Scientist: The target is bacterial large ribosomal subunit protein uL24: MKIKKGDTVKVIAGKDRGKTGKVVKSLPREQRVVVEGVNIVTKHVKPKGPQEPGGLTKVENPIHVSNVMYYDEKTKKGTRIGYRFEDGKKVRYKKSDGSTIK

The starting design is a 93-residue minibinder: SSEEVLEAFIEVVRNGASTRELKAVYDAMSEEDLESSVKLFVENVPSKEKYLEYFKVASKYYDEDQLDEIAELAAKKFGKGAQIEAWKILIAD

What does the site look like?

Colleague: A target loop presents Arg29 beside Pro28 and Glu30. Lys4, Lys90 and Arg92 supply more positive charge, while Tyr83 and Phe85 offer aromatic surface on a strand. All the structures and binding outcomes here come from computation, not measurement.

Scientist: Take Y26E+L34Q. Binder Tyr26 in helix 2 and Leu34 in helix 3 both just graze target Arg29.

Colleague: Predicted affinity is essentially unchanged, so the starting design remains our reference, the best so far. The variant has no reliably modelled pose to interpret.

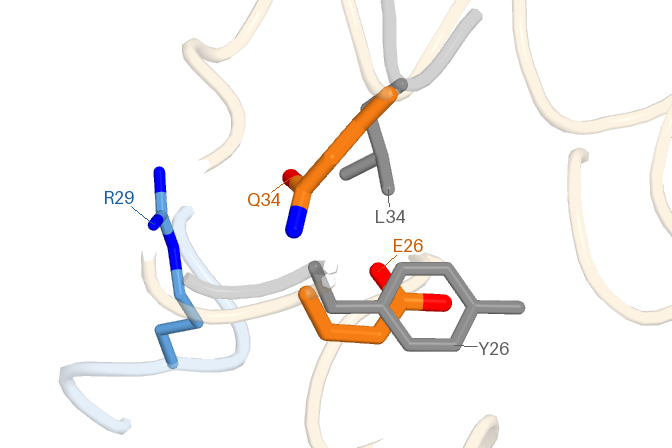
Y26E+L34Q near target Arg29, with old side chains gray, new ones orange and target residues blue. Here and below, any dashes link polar atoms that lie close in one sampled model; the description keeps to bonds found in a majority of the models.

Scientist: What about E49D+E64Y? Binder Glu49 has no lasting contact, but Glu64 in helix 5 rests against target Lys4, hydrogen-bonds to Tyr83 and forms a salt bridge with Lys90.

Colleague: It underperforms in silico. Its placement is uncertain, but removing an acid from among lysines is a plausible cost.

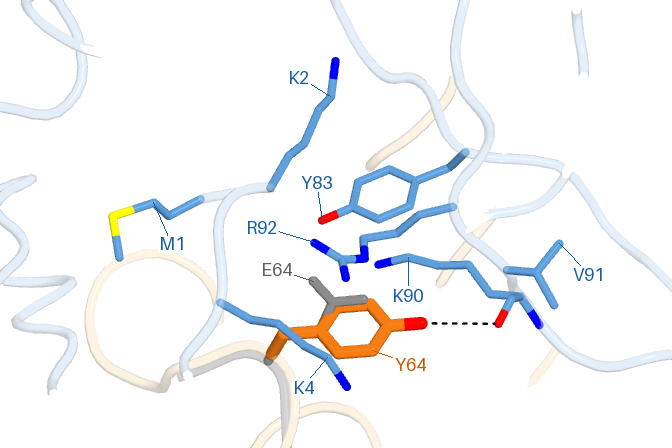
E64Y with target residues including Lys4, Tyr83, Lys90 and Arg92.

Scientist: And Y61N? Tyr61, in a binder loop, lies against target Arg29.

Colleague: Predicted affinity is higher, making this the reference. Asn61 keeps that contact, and Arg29 gains a backbone hydrogen bond with binder Tyr26 and a salt bridge with binder Glu31, although binder Trp87 leaves target Lys89. The smaller side chain may let the arginine settle better.

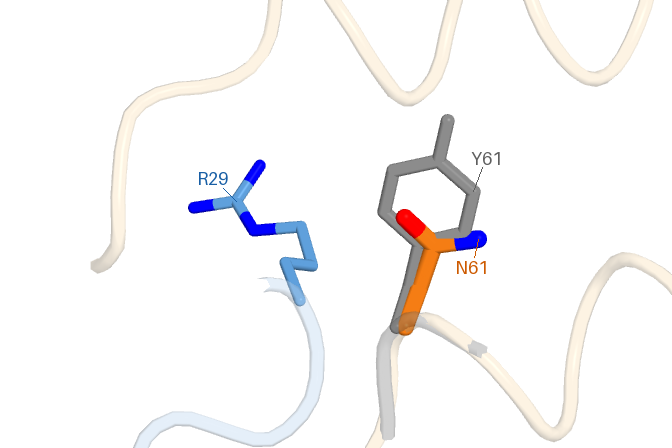
Y61N beside target Arg29.

Scientist: E31D+E64D shortens two binder acids. Glu31 in helix 3 pairs with target Arg29, and Glu64 still meets target Lys4, Tyr83 and Lys90.

Colleague: This is predicted to impair binding. Asp31 bridges to target Lys25 and Arg29, and Asp64 to Lys4 and Lys90, but the hydrogen bond to Tyr83 disappears. That loss may matter, though either substitution could be responsible.

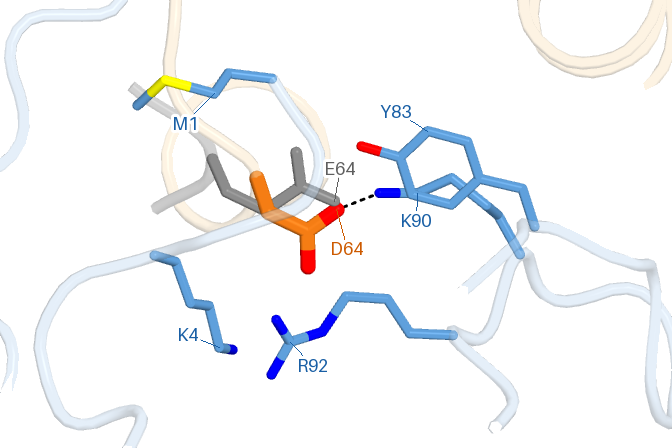
E64D with target Met1, Lys4, Tyr83, Lys90 and Arg92.

Scientist: How does L34N+E64D fare? Binder Leu34 only brushes target Arg29, and Glu64 has the same partners.

Colleague: It outperforms the reference in silico and replaces it. Asn34 lies against target Arg29. Asp64 forms salt bridges with target Lys4, Lys90 and Arg92, keeps the Tyr83 hydrogen bond and pairs backbones with Met1. Arg29 also rearranges, trading its salt bridge with binder Glu31 for one with binder Asp27. Since Asp64 was in the previous variant too, any benefit seems to depend on context.

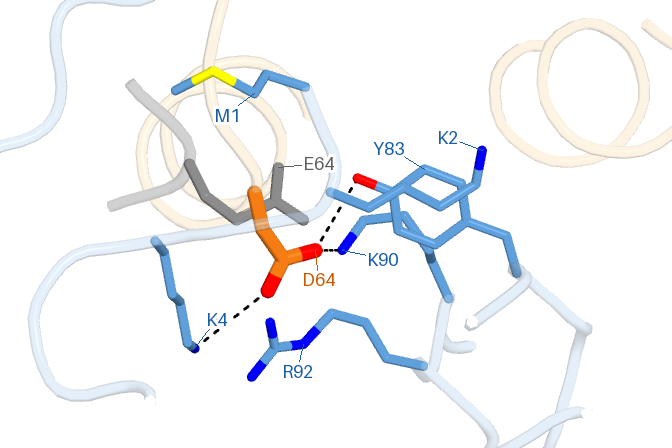
E64D amid target Met1, Lys2, Lys4, Tyr83, Lys90 and Arg92.

Scientist: Consider E31P. Binder Glu31 now lies along target Leu27 to Glu30, hydrogen-bonding to the backbone of Arg29 and Glu30, close to the latter's negative charge.

Colleague: Predicted affinity is lower. Pro31 touches only target Leu27, and binder Asp27 and Asn34 lose Arg29. Proline's side chain cannot make those hydrogen bonds, which probably outweighs any relief from repulsion.

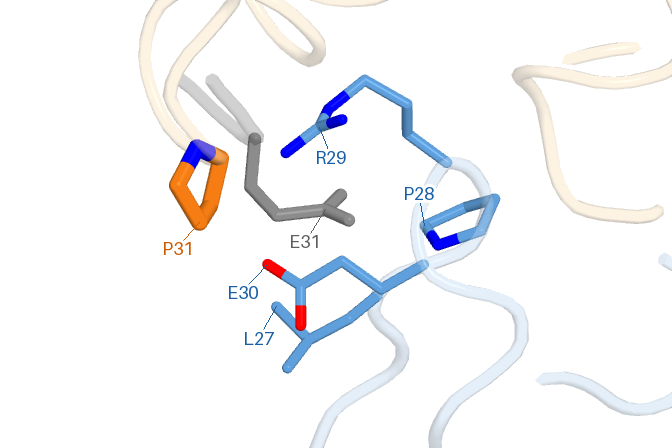
E31P beside target Leu27, Pro28, Arg29 and Glu30.

Scientist: What of Y26F+Q83R? Binder Tyr26 bonds through its backbone to target Arg29, and Gln83 in helix 6 skims target Gly88.

Colleague: It is predicted to destabilize the complex greatly. Both contacts persist, while Arg29 switches its salt bridge from binder Asp27 back to Glu31. These shifts do not readily explain so large a drop.

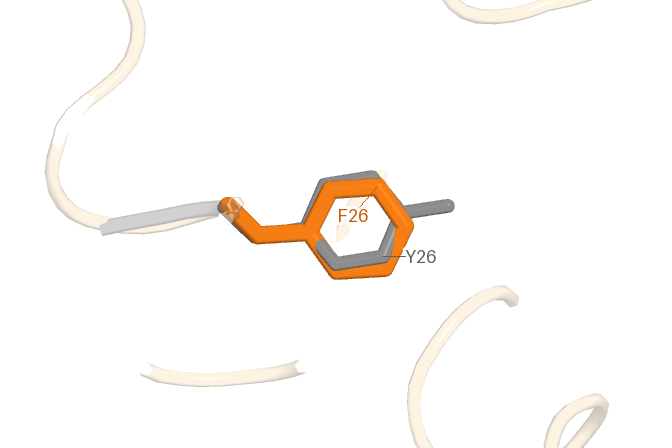
Y26F with the old binder overlaid on the new pose and no target residue near enough to draw.

Scientist: And E31M+D63E? Binder Glu31 holds the backbone of the target's Arg29 loop, and Asp63, in a binder loop, hydrogen-bonds to target Ser26.

Colleague: Predicted affinity is far lower, and no dependable pose emerges. Methionine cannot reproduce the acid's hydrogen bonds, though lengthening Asp63 could also hurt.

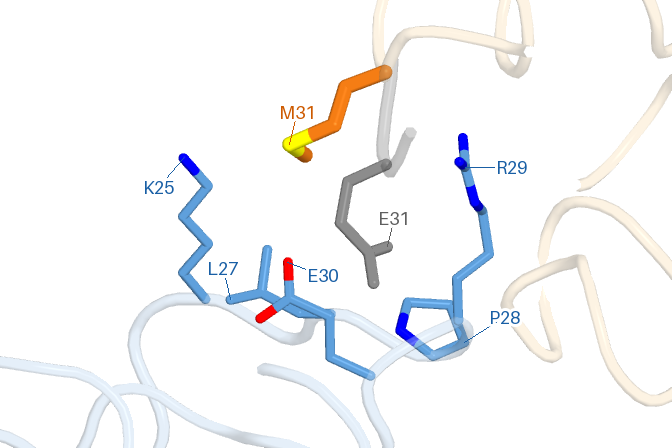
E31M with target Lys25 and Leu27 through Glu30.

Scientist: In D27N+L90K, binder Asp27 starts out paired with target Arg29, and Leu90 in helix 6 nestles against target Tyr83 and Lys90.

Colleague: That variant underperforms badly in silico, with its geometry unresolved. Plausibly it suffers from giving up a salt bridge, from putting positive charge beside a target lysine, or both.

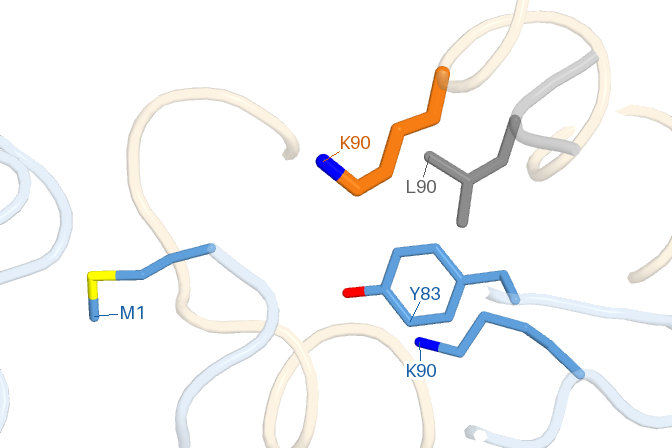
Binder L90K near target Met1, Tyr83 and Lys90.

Scientist: What happens with E43K+D64E? Binder Glu43 has no regular partner, while Asp64 engages target Met1, Lys4, Tyr83, Lys90 and Arg92.

Colleague: It is predicted to impair binding. Glu64 lacks the salt bridges to target Lys4 and Arg92 and the backbone bond to Met1. The shorter acid seems to fit better here, although Lys43 also makes the binder less negative against a basic site.

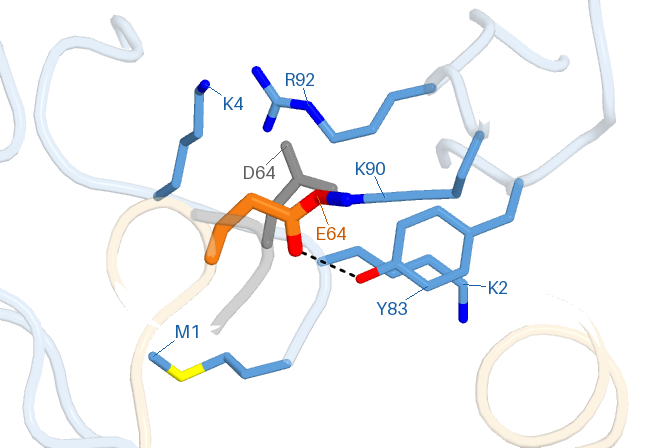
D64E with target residues including Met1, Lys4, Tyr83, Lys90 and Arg92.

Scientist: How about Y26D alone? Binder Tyr26 still offers target Arg29 just a backbone hydrogen bond.

Colleague: It is predicted to stabilize the complex and becomes the reference. Asp26 keeps that bond and takes over the salt bridge from binder Asp27. Binder Met29 and Asn61 close around the arginine, and Asn34 hydrogen-bonds to it. Charge alone may not suffice, since glutamate here brought no gain alongside L34Q in the starting design.

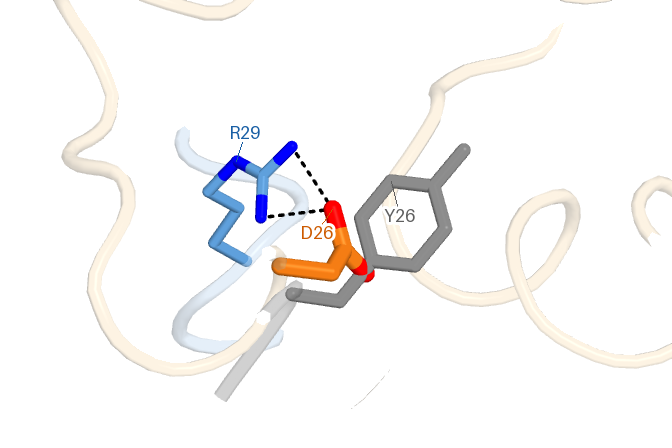
Y26D beside target Arg29.

Scientist: Then N34Q+Y62V? Binder Asn34 touches and hydrogen-bonds to target Arg29, and loop residue Tyr62 pairs backbones with target Met1.

Colleague: Predicted affinity is lower. Both new residues retain those contacts, but Arg29 loses its backbone-mediated bonds with binder Asp26 and Glu31 and its contact with Met29. The longer amide may disturb that cluster, though valine could contribute.

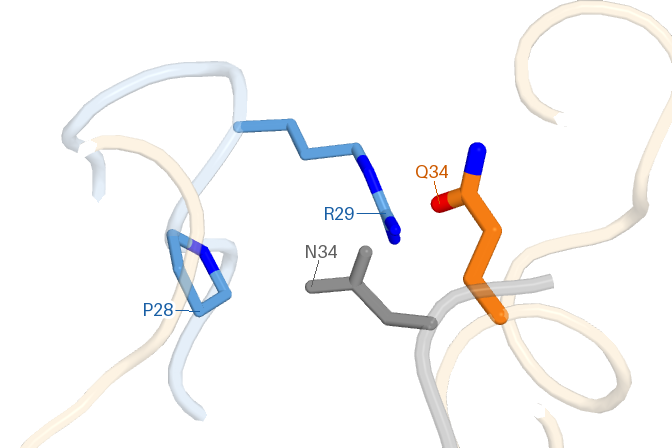
N34Q near target Pro28 and Arg29.

Scientist: What about E31D+K88M? Binder Glu31 contacts target Leu27, Arg29 and Glu30, while Lys88 in helix 6 touches nothing consistently.

Colleague: The pair is predicted to improve binding and is carried forward. Asp31 keeps the bonds to the loop backbone and adds contact with target Pro28, while Met88 settles on target Phe85. Methionine suits an aromatic face, and E31D appeared earlier in a losing pair, but neither substitution is isolated.

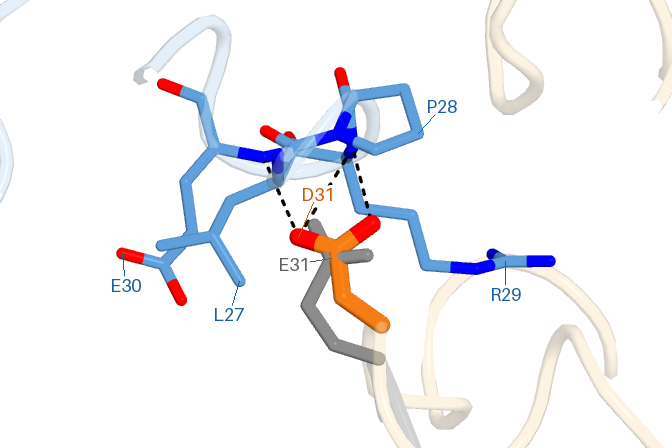
E31D alongside target Leu27, Pro28, Arg29 and Glu30.

Scientist: And I84L? Binder Ile84, also in helix 6, scarcely reaches target Phe85.

Colleague: It performs about equally in silico, so Ile84 stays. Leucine makes fuller contact with the ring, to no evident benefit.

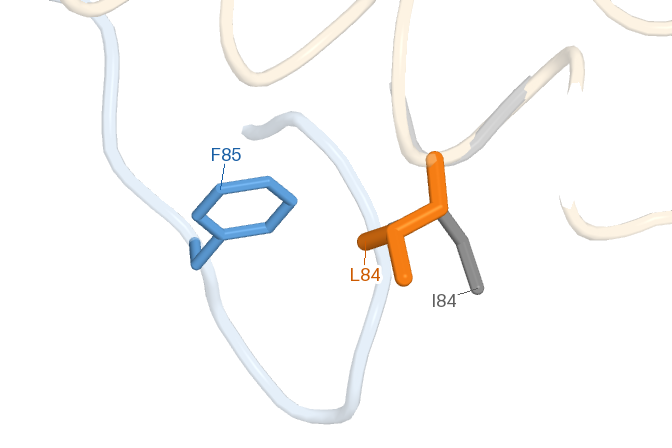
I84L beside target Phe85.

Scientist: Take Y62H+W87Y. Binder Tyr62 has its backbone bond to target Met1, and Trp87 in helix 6 leans on target Phe85 and Lys90.

Colleague: Predicted affinity is much lower. All those contacts survive, so they leave the drop unexplained.

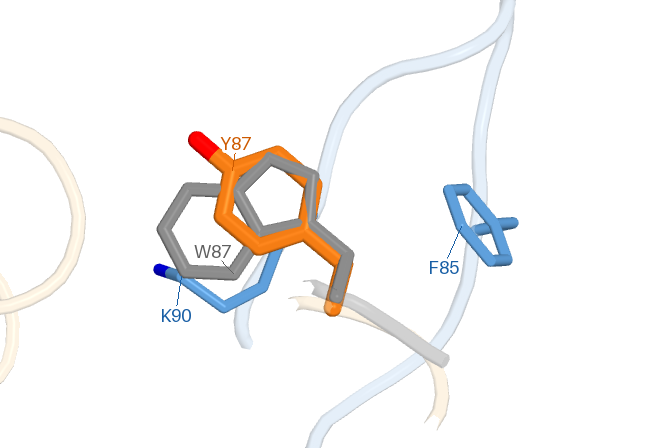
W87Y with target Phe85 and Lys90.

Scientist: And A58V+W87Y? Binder Ala58 in helix 4 has no persistent target contact, and Trp87 again starts against target Phe85 and Lys90.

Colleague: This outperforms in silico and becomes the reference. Tyr87 keeps both partners and adds target Lys89. Val58 makes no steady contact, so any contribution is presumably indirect. Tyrosine is acceptable in this context, which casts suspicion on Y62H in the previous variant.

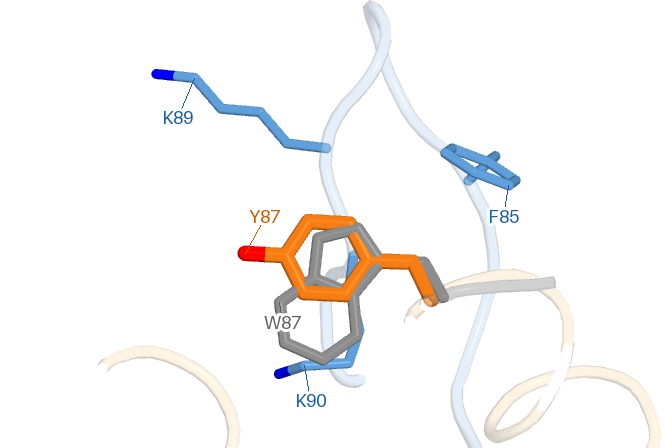
W87Y with target Phe85, Lys89 and Lys90.

Scientist: Which design is best overall?

Colleague: That one, carrying Y26D+E31D+L34N+A58V+Y61N+E64D+W87Y+K88M. Its predicted affinity is far higher than the starting design's, and its interface is modelled with confidence.

Its sequence is: SSEEVLEAFIEVVRNGASTRELKAVDDAMSDEDNESSVKLFVENVPSKEKYLEYFKVVSKNYDDDQLDEIAELAAKKFGKGAQIEAYMILIAD

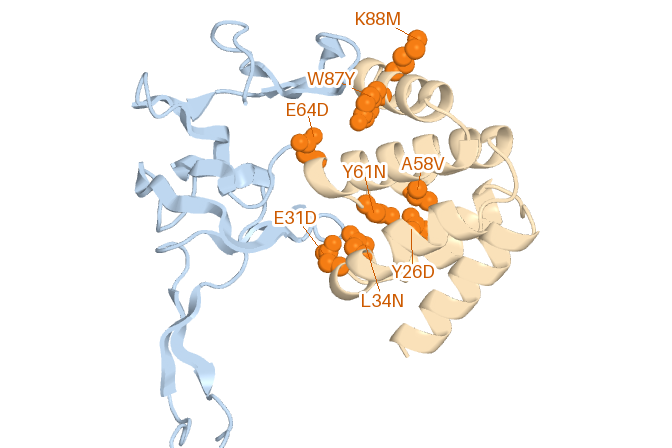
The whole final complex, with the target pale blue, the binder pale orange and side chains changed from the start as orange spheres.

Scientist: So what does this target want from a binder?

Colleague: The predictions favor short polar side chains around target Arg29: binder Asp26 for the salt bridge, Asp31 for the loop backbone, and Asn34 and Asn61 alongside. They favor binder Asp64 among target Lys4, Lys90 and Arg92, supported by salt bridges from binder Asp65 and Asp68. Over target Tyr83 and Phe85, they favor a hydrophobic and aromatic face made of binder Ile84, Tyr87, Met88, Leu90 and Ile91.

On the binder, they argue against proline at 31. More tentatively, because these substitutions came in pairs, they disfavor methionine at 31, tyrosine at 64, positive charge at 83 or 90, replacing Tyr62, and lengthening Asn34, Asp63 or Asp64.